# Mutating a minibinder against a lipid-transfer protein from Abrus precatorius

The surface covered by this binder was a mostly helical patch on the non-specific lipid-transfer protein of Abrus precatorius. One stretch offered acidic side chains, an isoleucine, a proline and a lysine, while another added an alanine, a lysine and a tyrosine.

Target sequence: MVKMMNVFVAVMTLWLMLSTFSTSQTDEITCDEAIPLFKPCKEYLVGSAEISPQCCEGANTVYKRASTTQNRRELCSCLKNAASKYGVKPDKAKQLPKLCKIDLPVPVDPSIDCNSVA

Starting minibinder, 90 residues: SLRRIFRRVIRLDRLIRRLVRRNPRKYEGNAEKFERTFRKLVRALRSGLSRRNIQRAKNLLEYIEYLLDDDDEGVEEIEEEIEELKEELN

In silico complex, binder last:
Amino acid sequence: MVKMMNVFVAVMTLWLMLSTFSTSQTDEITCDEAIPLFKPCKEYLVGSAEISPQCCEGANTVYKRASTTQNRRELCSCLKNAASKYGVKPDKAKQLPKLCKIDLPVPVDPSIDCNSVA
Amino acid sequence: SLRRIFRRVIRLDRLIRRLVRRNPRKYEGNAEKFERTFRKLVRALRSGLSRRNIQRAKNLLEYIEYLLDDDDEGVEEIEEEIEELKEELN
């Protein structure tokens, strides 16, 4: 089979274009993706129910996909706004990573400066 | 039906635009978020009705619900349209 510009170079260029145009979702997560993933956590976070397995699955998905400092800062801002809107209890939010066995490098604190997030 | 799904998406867009026009102070910060989310919704549905694309569309509809204020006139109609669209996607 020919390995020249006709076939395999075209595949290689497509691969490069997919790498440059592709917005891999494994590296970043947006607020419109993250907020729905935390929906199962709402009753726990407002103090109305115990934490559920679905909450922990959603939270774990967000933490695994929030892989860059900039992404984590953007999520910090939008999640603070959501917490304010729903009346999330700070003590519940701080306990969520421990209950779900999520290793966070940043404490979950409603008063945190999102620009300081690593 | 795919045609019924997009008909509901168009109606949802019209209802949300009306809501924003009726409440410009309340939604001045969120109008752009509605537009971006709506474009992502249309893009997901145009990519095919795979299980992944359907779930992505349902999540985007939940984010639209998050952006709404339940106290606003017309929100009940929007929430009904979202539920009908979610059912159509099942």

All structures here were predicted, and the binding outcomes were computed from their interfaces rather than measured.

Binder helix 3 made most of the starting contacts. Y63 lay against target C31, D32 and I35, while Y66 met target I35, A82, K85 and Y86 and hydrogen-bonded to the A82 backbone. The backbones of Y66 and L68 hydrogen-bonded to target K85. N59 and E62 rested on target P36, and L60 and K40 (helix 2) on target D32. Salt bridges joined K40, R56 and E62 to target D32, E33 and K39, respectively.

Below, residues belong to the binder unless marked as the target's, and the baseline is the best design up to that point.

## R56N/N59Y/Y63N/L68D

The predicted interaction of the R56N/N59Y/Y63N/L68D mutant was far weaker than that of the starting baseline. It removed the charge paired with target E33 and the ring covering target C31, D32 and I35. No reliable pose emerged, and the blame could not be divided among the mutations.

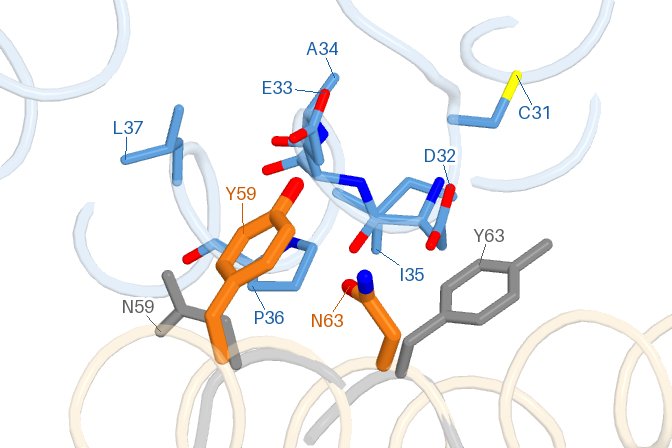
Y63N and N59Y overlaid on the earlier pose near target C31 to L37, with old side chains gray, new ones orange and target residues blue. Dashes in these pictures mark polar contacts in a single prediction; the text goes by what most predictions agree on, which may be fewer bonds.

## N59F/E62D

The computed verdict on N59F/E62D was sharply reduced binding. Both helix 3 positions had touched target P36, and the mutant could not be placed with confidence. A bulky ring at 59 may have crowded the proline, though it was not tested alone.

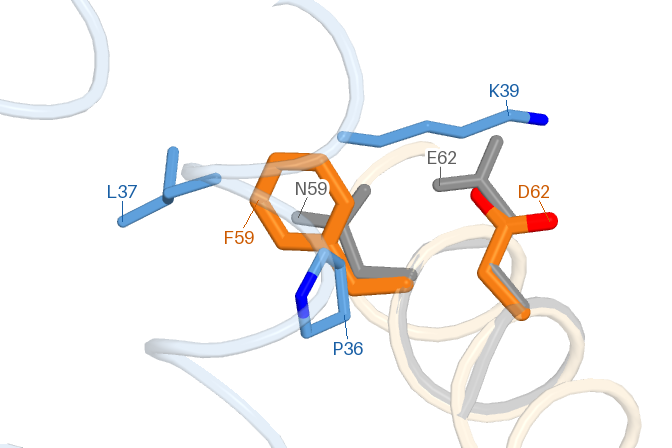
E62D and N59F overlaid on the earlier pose beside target P36, L37 and K39.

## L60F/E62A/Y63R/L68M

With L60F/E62A/Y63R/L68M, predicted binding worsened greatly, leaving no dependable pose. Alanine could not keep the salt bridge to target K39, and arginine probably made a poor substitute for a ring lying on target I35.

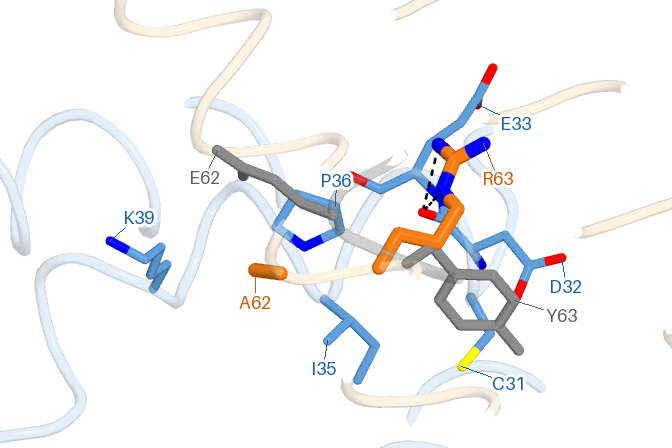
Y63R and E62A with target C31, D32, E33, I35, P36 and K39.

## N59S/Y63H

The N59S/Y63H mutant lost much of the baseline's modelled strength, and its placement was uncertain. Serine shortened the side chain on target P36, and the smaller, more polar histidine may have covered target I35 less well than tyrosine.

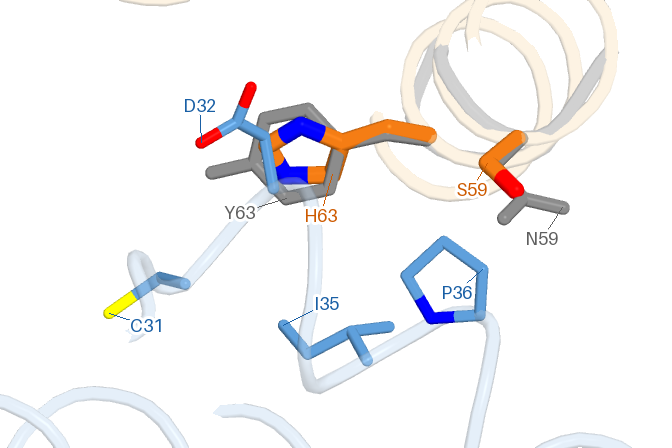
Y63H and N59S overlaid on the earlier pose near target C31, D32, I35 and P36.

## E32G/E62D

The verdict on E32G/E62D was improved predicted binding, and it became the baseline. D62 kept the contact with target P36 and the salt bridge to target K39, and now also packed against that lysine, while L60 slipped off target D32. The shorter acid may have fitted more snugly, although an indirect effect of binder G32, off the interface in helix 2, could not be excluded.

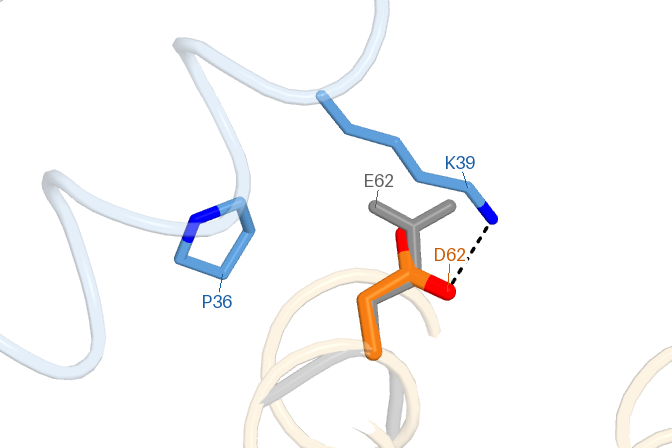
E62D beside target P36 and K39, with the old binder overlaid on the new pose.

## R46E/R52E

With R46E/R52E, computed binding worsened. Neither position, in helices 2 and 3, held a steady target contact before or after, so the contacts did not explain it. Extra negative charge may have been unwelcome opposite a partly acidic patch.

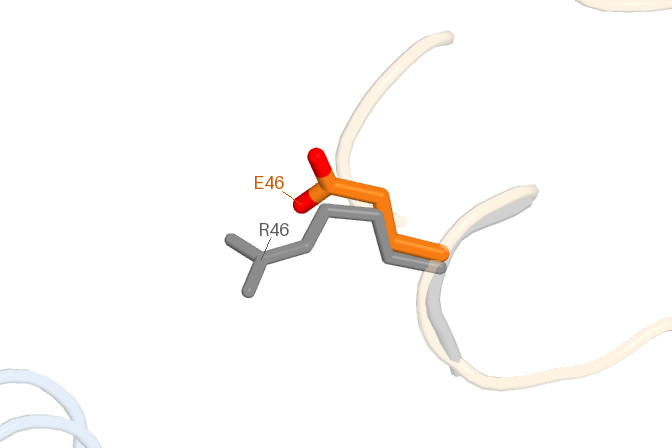
R46E with the old binder overlaid on the new pose and no target residue close enough to draw.

## R7Q/Y63W

The modelled interaction of R7Q/Y63W fell far below the baseline's. Tryptophan touched target C31, D32 and I35 just as tyrosine had, and position 7 in helix 1 stayed off the interface. The larger ring perhaps fitted less well, but the unchanged partners left the cause open.

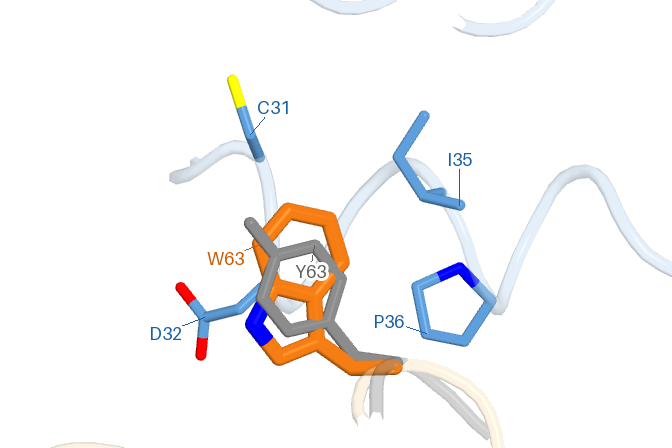
Y63W against target C31, D32, I35 and P36.

## F6Y/I10R/R17N/K40Y

The prediction for F6Y/I10R/R17N/K40Y was greatly reduced binding, without a trustworthy pose. K40Y removed the positive charge paired with target D32. The other mutations lay in helix 1, away from the target, where replacing a hydrophobic isoleucine with arginine could have disturbed the fold.

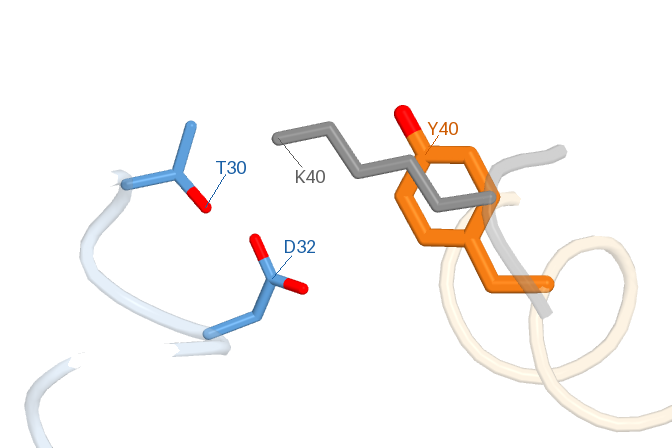
K40Y near target T30 and D32.

## V20I/V42Q/S50N/Y66F

With V20I/V42Q/S50N/Y66F, expected binding dropped steeply. Of these positions only 66 touched the target, and phenylalanine kept tyrosine's contacts with target I35, A82, K85 and Y86. The pose shifted: L60 replaced K40 in packing against target D32, and E65 gained a backbone hydrogen bond to target K85. Either the missing hydroxyl or the remote mutations could have been responsible.

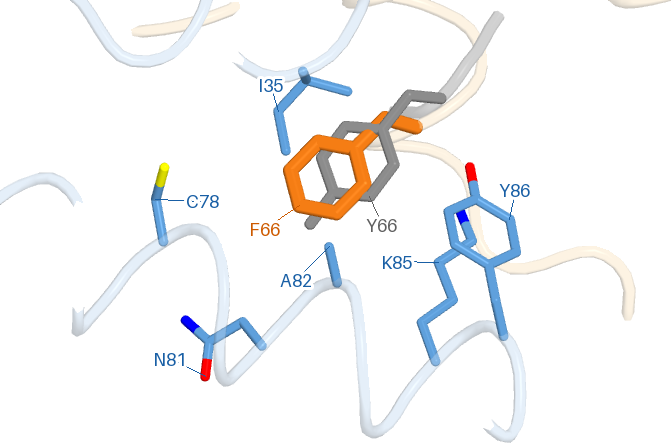
Y66F among target I35, C78, N81, A82, K85 and Y86.

## F6Q/F38L/Y63L/L67I

The F6Q/F38L/Y63L/L67I mutant was predicted to bind far more weakly than the baseline and found no convincing pose. Leucine replaced the flat ring on target C31, D32 and I35, whereas L67 had only grazed target K85. Losing phenylalanines from helices 1 and 2 may also have loosened the binder itself.

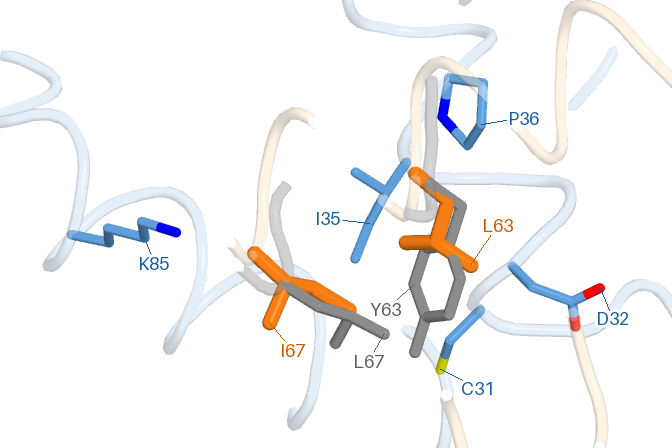
Y63L and L67I overlaid on the earlier pose near target C31, D32, I35, P36 and K85.

## E35P/A44V/D70P/D71P

The computed verdict on E35P/A44V/D70P/D71P was improved binding, and all four mutations were carried forward. Positions 35 and 44 in helix 2 stayed off the target, as did loop residue P71, while P70 just brushed target K85. The pose shifted, however, and L68 gave up its backbone hydrogen bond to target K85 as D69 gained one, along with a hydrogen bond to target Y86. Proline restricts the backbone, so the new pair plausibly held D69 in a useful position.

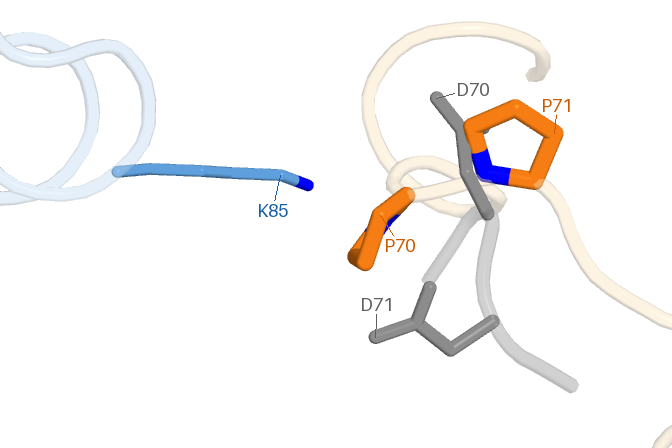
D70P and D71P near target K85.

## E65V/Y66F

With E65V/Y66F, predicted binding worsened. F66 retained the same partners, while V65 lost a faint contact with target K39. Removing either the tyrosine hydroxyl or an acid near that lysine might account for the decline.

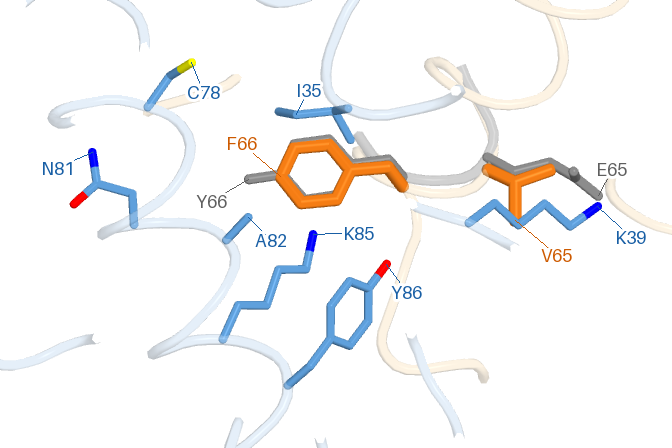
Y66F and E65V with target I35, K39, A82, K85 and Y86.

## K40Y/L60R/Y63L/Y66R

The K40Y/L60R/Y63L/Y66R mutant lost a great deal of computed strength and could not be reliably positioned. In the baseline, K40 and L60 both touched target D32, Y63 covered target D32, I35 and P36, and Y66 reached from target I35 to Y86. Replacing both rings and the salt-bridging lysine probably dismantled the center of the interface.

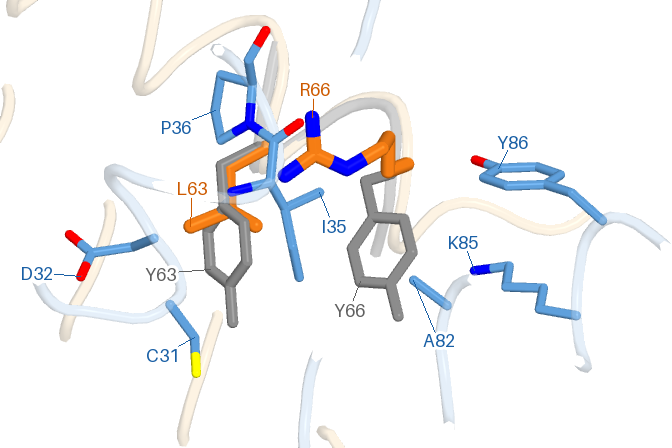
Y66R and Y63L overlaid on the earlier pose near target D32, I35, P36, A82, K85 and Y86.

## F6M/N30D/R52E/L85I

The verdict on F6M/N30D/R52E/L85I was better modelled binding, making it the new baseline. These positions, spread over helices 1, 3 and 4 and a loop, had no steady target contacts to explain the gain. R52E had earlier failed alongside R46E, but was evidently tolerable in this company.

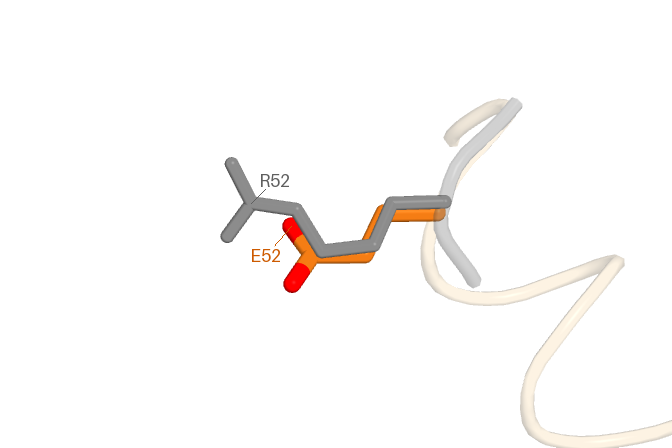
R52E, with no target residue near enough to draw.

## L15I/V44I/Y66F/P70D

With L15I/V44I/Y66F/P70D, predicted binding worsened sharply. Positions 15 and 44 remained off the interface and F66 kept its partners, but Y63 lost touch with target P36. D69 lost its hydrogen bonds to target K85 and Y86 and merely leaned on the lysine, consistent with P70 having organized the loop.

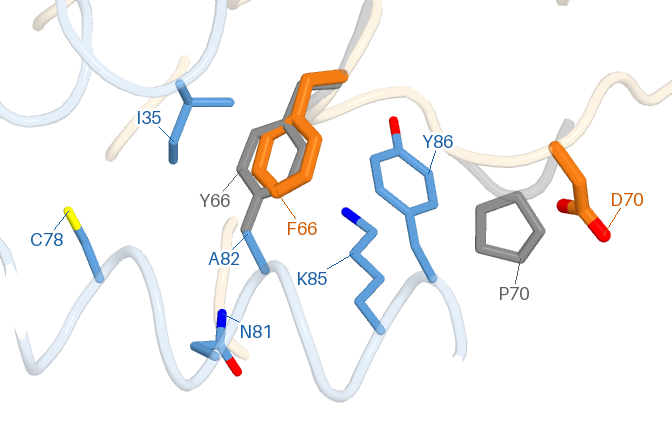
Y66F and P70D with target I35, C78, N81, A82, K85 and Y86.

## I16V/V44I/P70E/V75A

The modelled interaction of I16V/V44I/P70E/V75A lost strength against the baseline. Only position 70 had touched the target, and lightly. D69 again traded its hydrogen bonds for simple packing on target K85, and also left target Y86. Since Y66 was intact this time, suspicion fell on the missing proline, although both mutants shared V44I too.

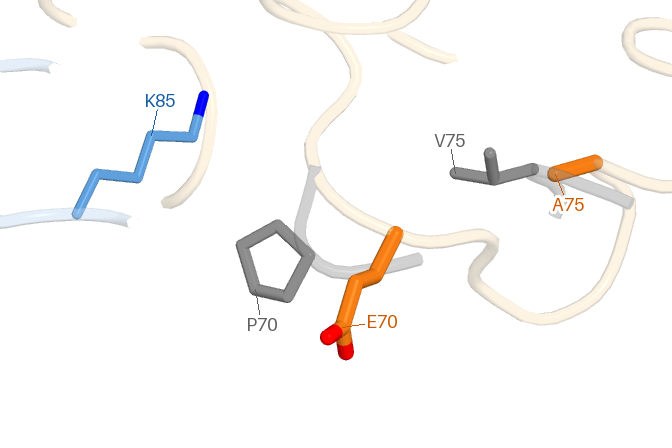
P70E and V75A with target K85.

## D13N/I54V/D62E/P70E

The prediction for D13N/I54V/D62E/P70E was much reduced binding. E62 kept aspartate's contacts with target P36 and K39, and positions 13 and 54 made no steady ones. D69 once more lost its hold on target K85 and Y86, now with V44 unchanged. That strengthened the case for P70, without establishing why this drop was so large.

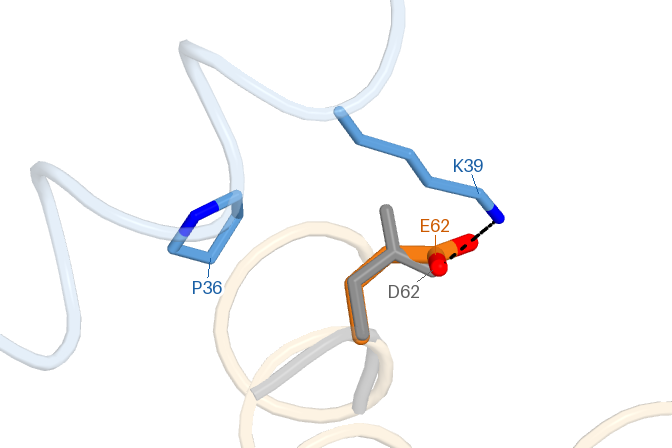
D62E beside target P36 and K39.

## D62W/Y63F/Y66F/P71D

With D62W/Y63F/Y66F/P71D, computed binding fell heavily and no credible pose remained. A bulky tryptophan replaced the acid paired with target K39, both interface tyrosines lost their hydroxyls, and the loop lost a proline. Any of these could have contributed.

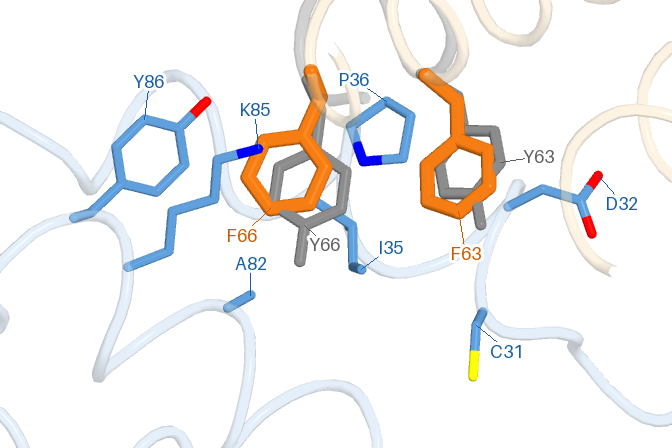
Y66F and Y63F with target C31, D32, I35, P36, A82, K85 and Y86.

## N59K/L60Y

The N59K/L60Y mutant made a weaker predicted interaction than the baseline. K59 still met target P36 and Y60 still met target D32, but D62 stopped packing against target K39. The larger side chains may have altered how helix 3 sat.

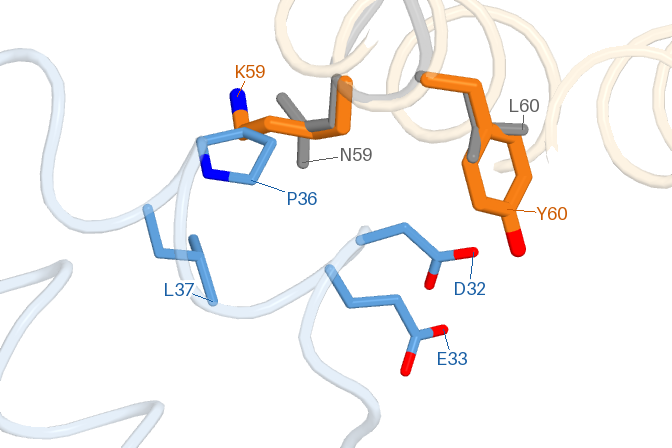
N59K and L60Y near target D32, E33, P36 and L37.

## The best design and what the target favors

The best design came from the F6M/N30D/R52E/L85I mutant, which also inherited E32G/E62D and E35P/A44V/D70P/D71P. It was predicted to bind far better than the start, with a confidently modelled interface.

Final sequence: SLRRIMRRVIRLDRLIRRLVRRNPRKYEGDAGKFPRTFRKLVRVLRSGLSRENIQRAKNLLDYIEYLLDPPDEGVEEIEEEIEEIKEELN

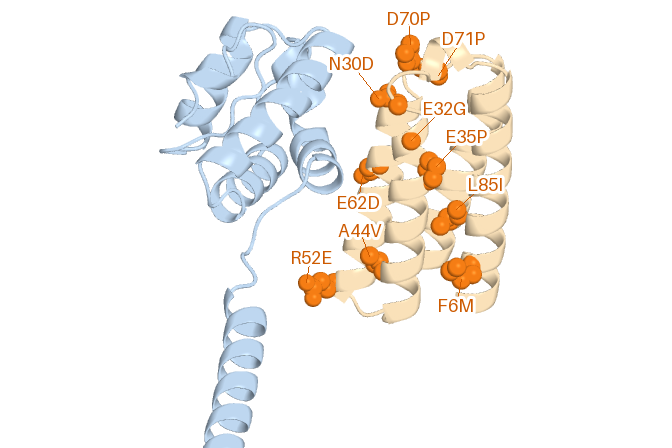
The final complex, with the target pale blue, the binder pale orange and side chains that differ from the start as orange spheres.

The predictions favored tyrosines at the center of helix 3: Y63 over target D32, I35 and P36, and Y66 against target I35, A82, K85 and Y86. Every mutant replacing either fared worse, even with another aromatic, although other mutations always came along. Around them, the preferred designs had complementary charges, K40 for target D32 and a short acid at 62 for target K39, with the modestly sized N59 and L60 alongside.

In the following loop, the predictions favored D69 hydrogen-bonded to target K85 and Y86, apparently supported by P70 and perhaps P71. They argued against adding bulk at 59 and 60, removing the charges at 40 and 62, or replacing P70, however little that proline touched the target itself.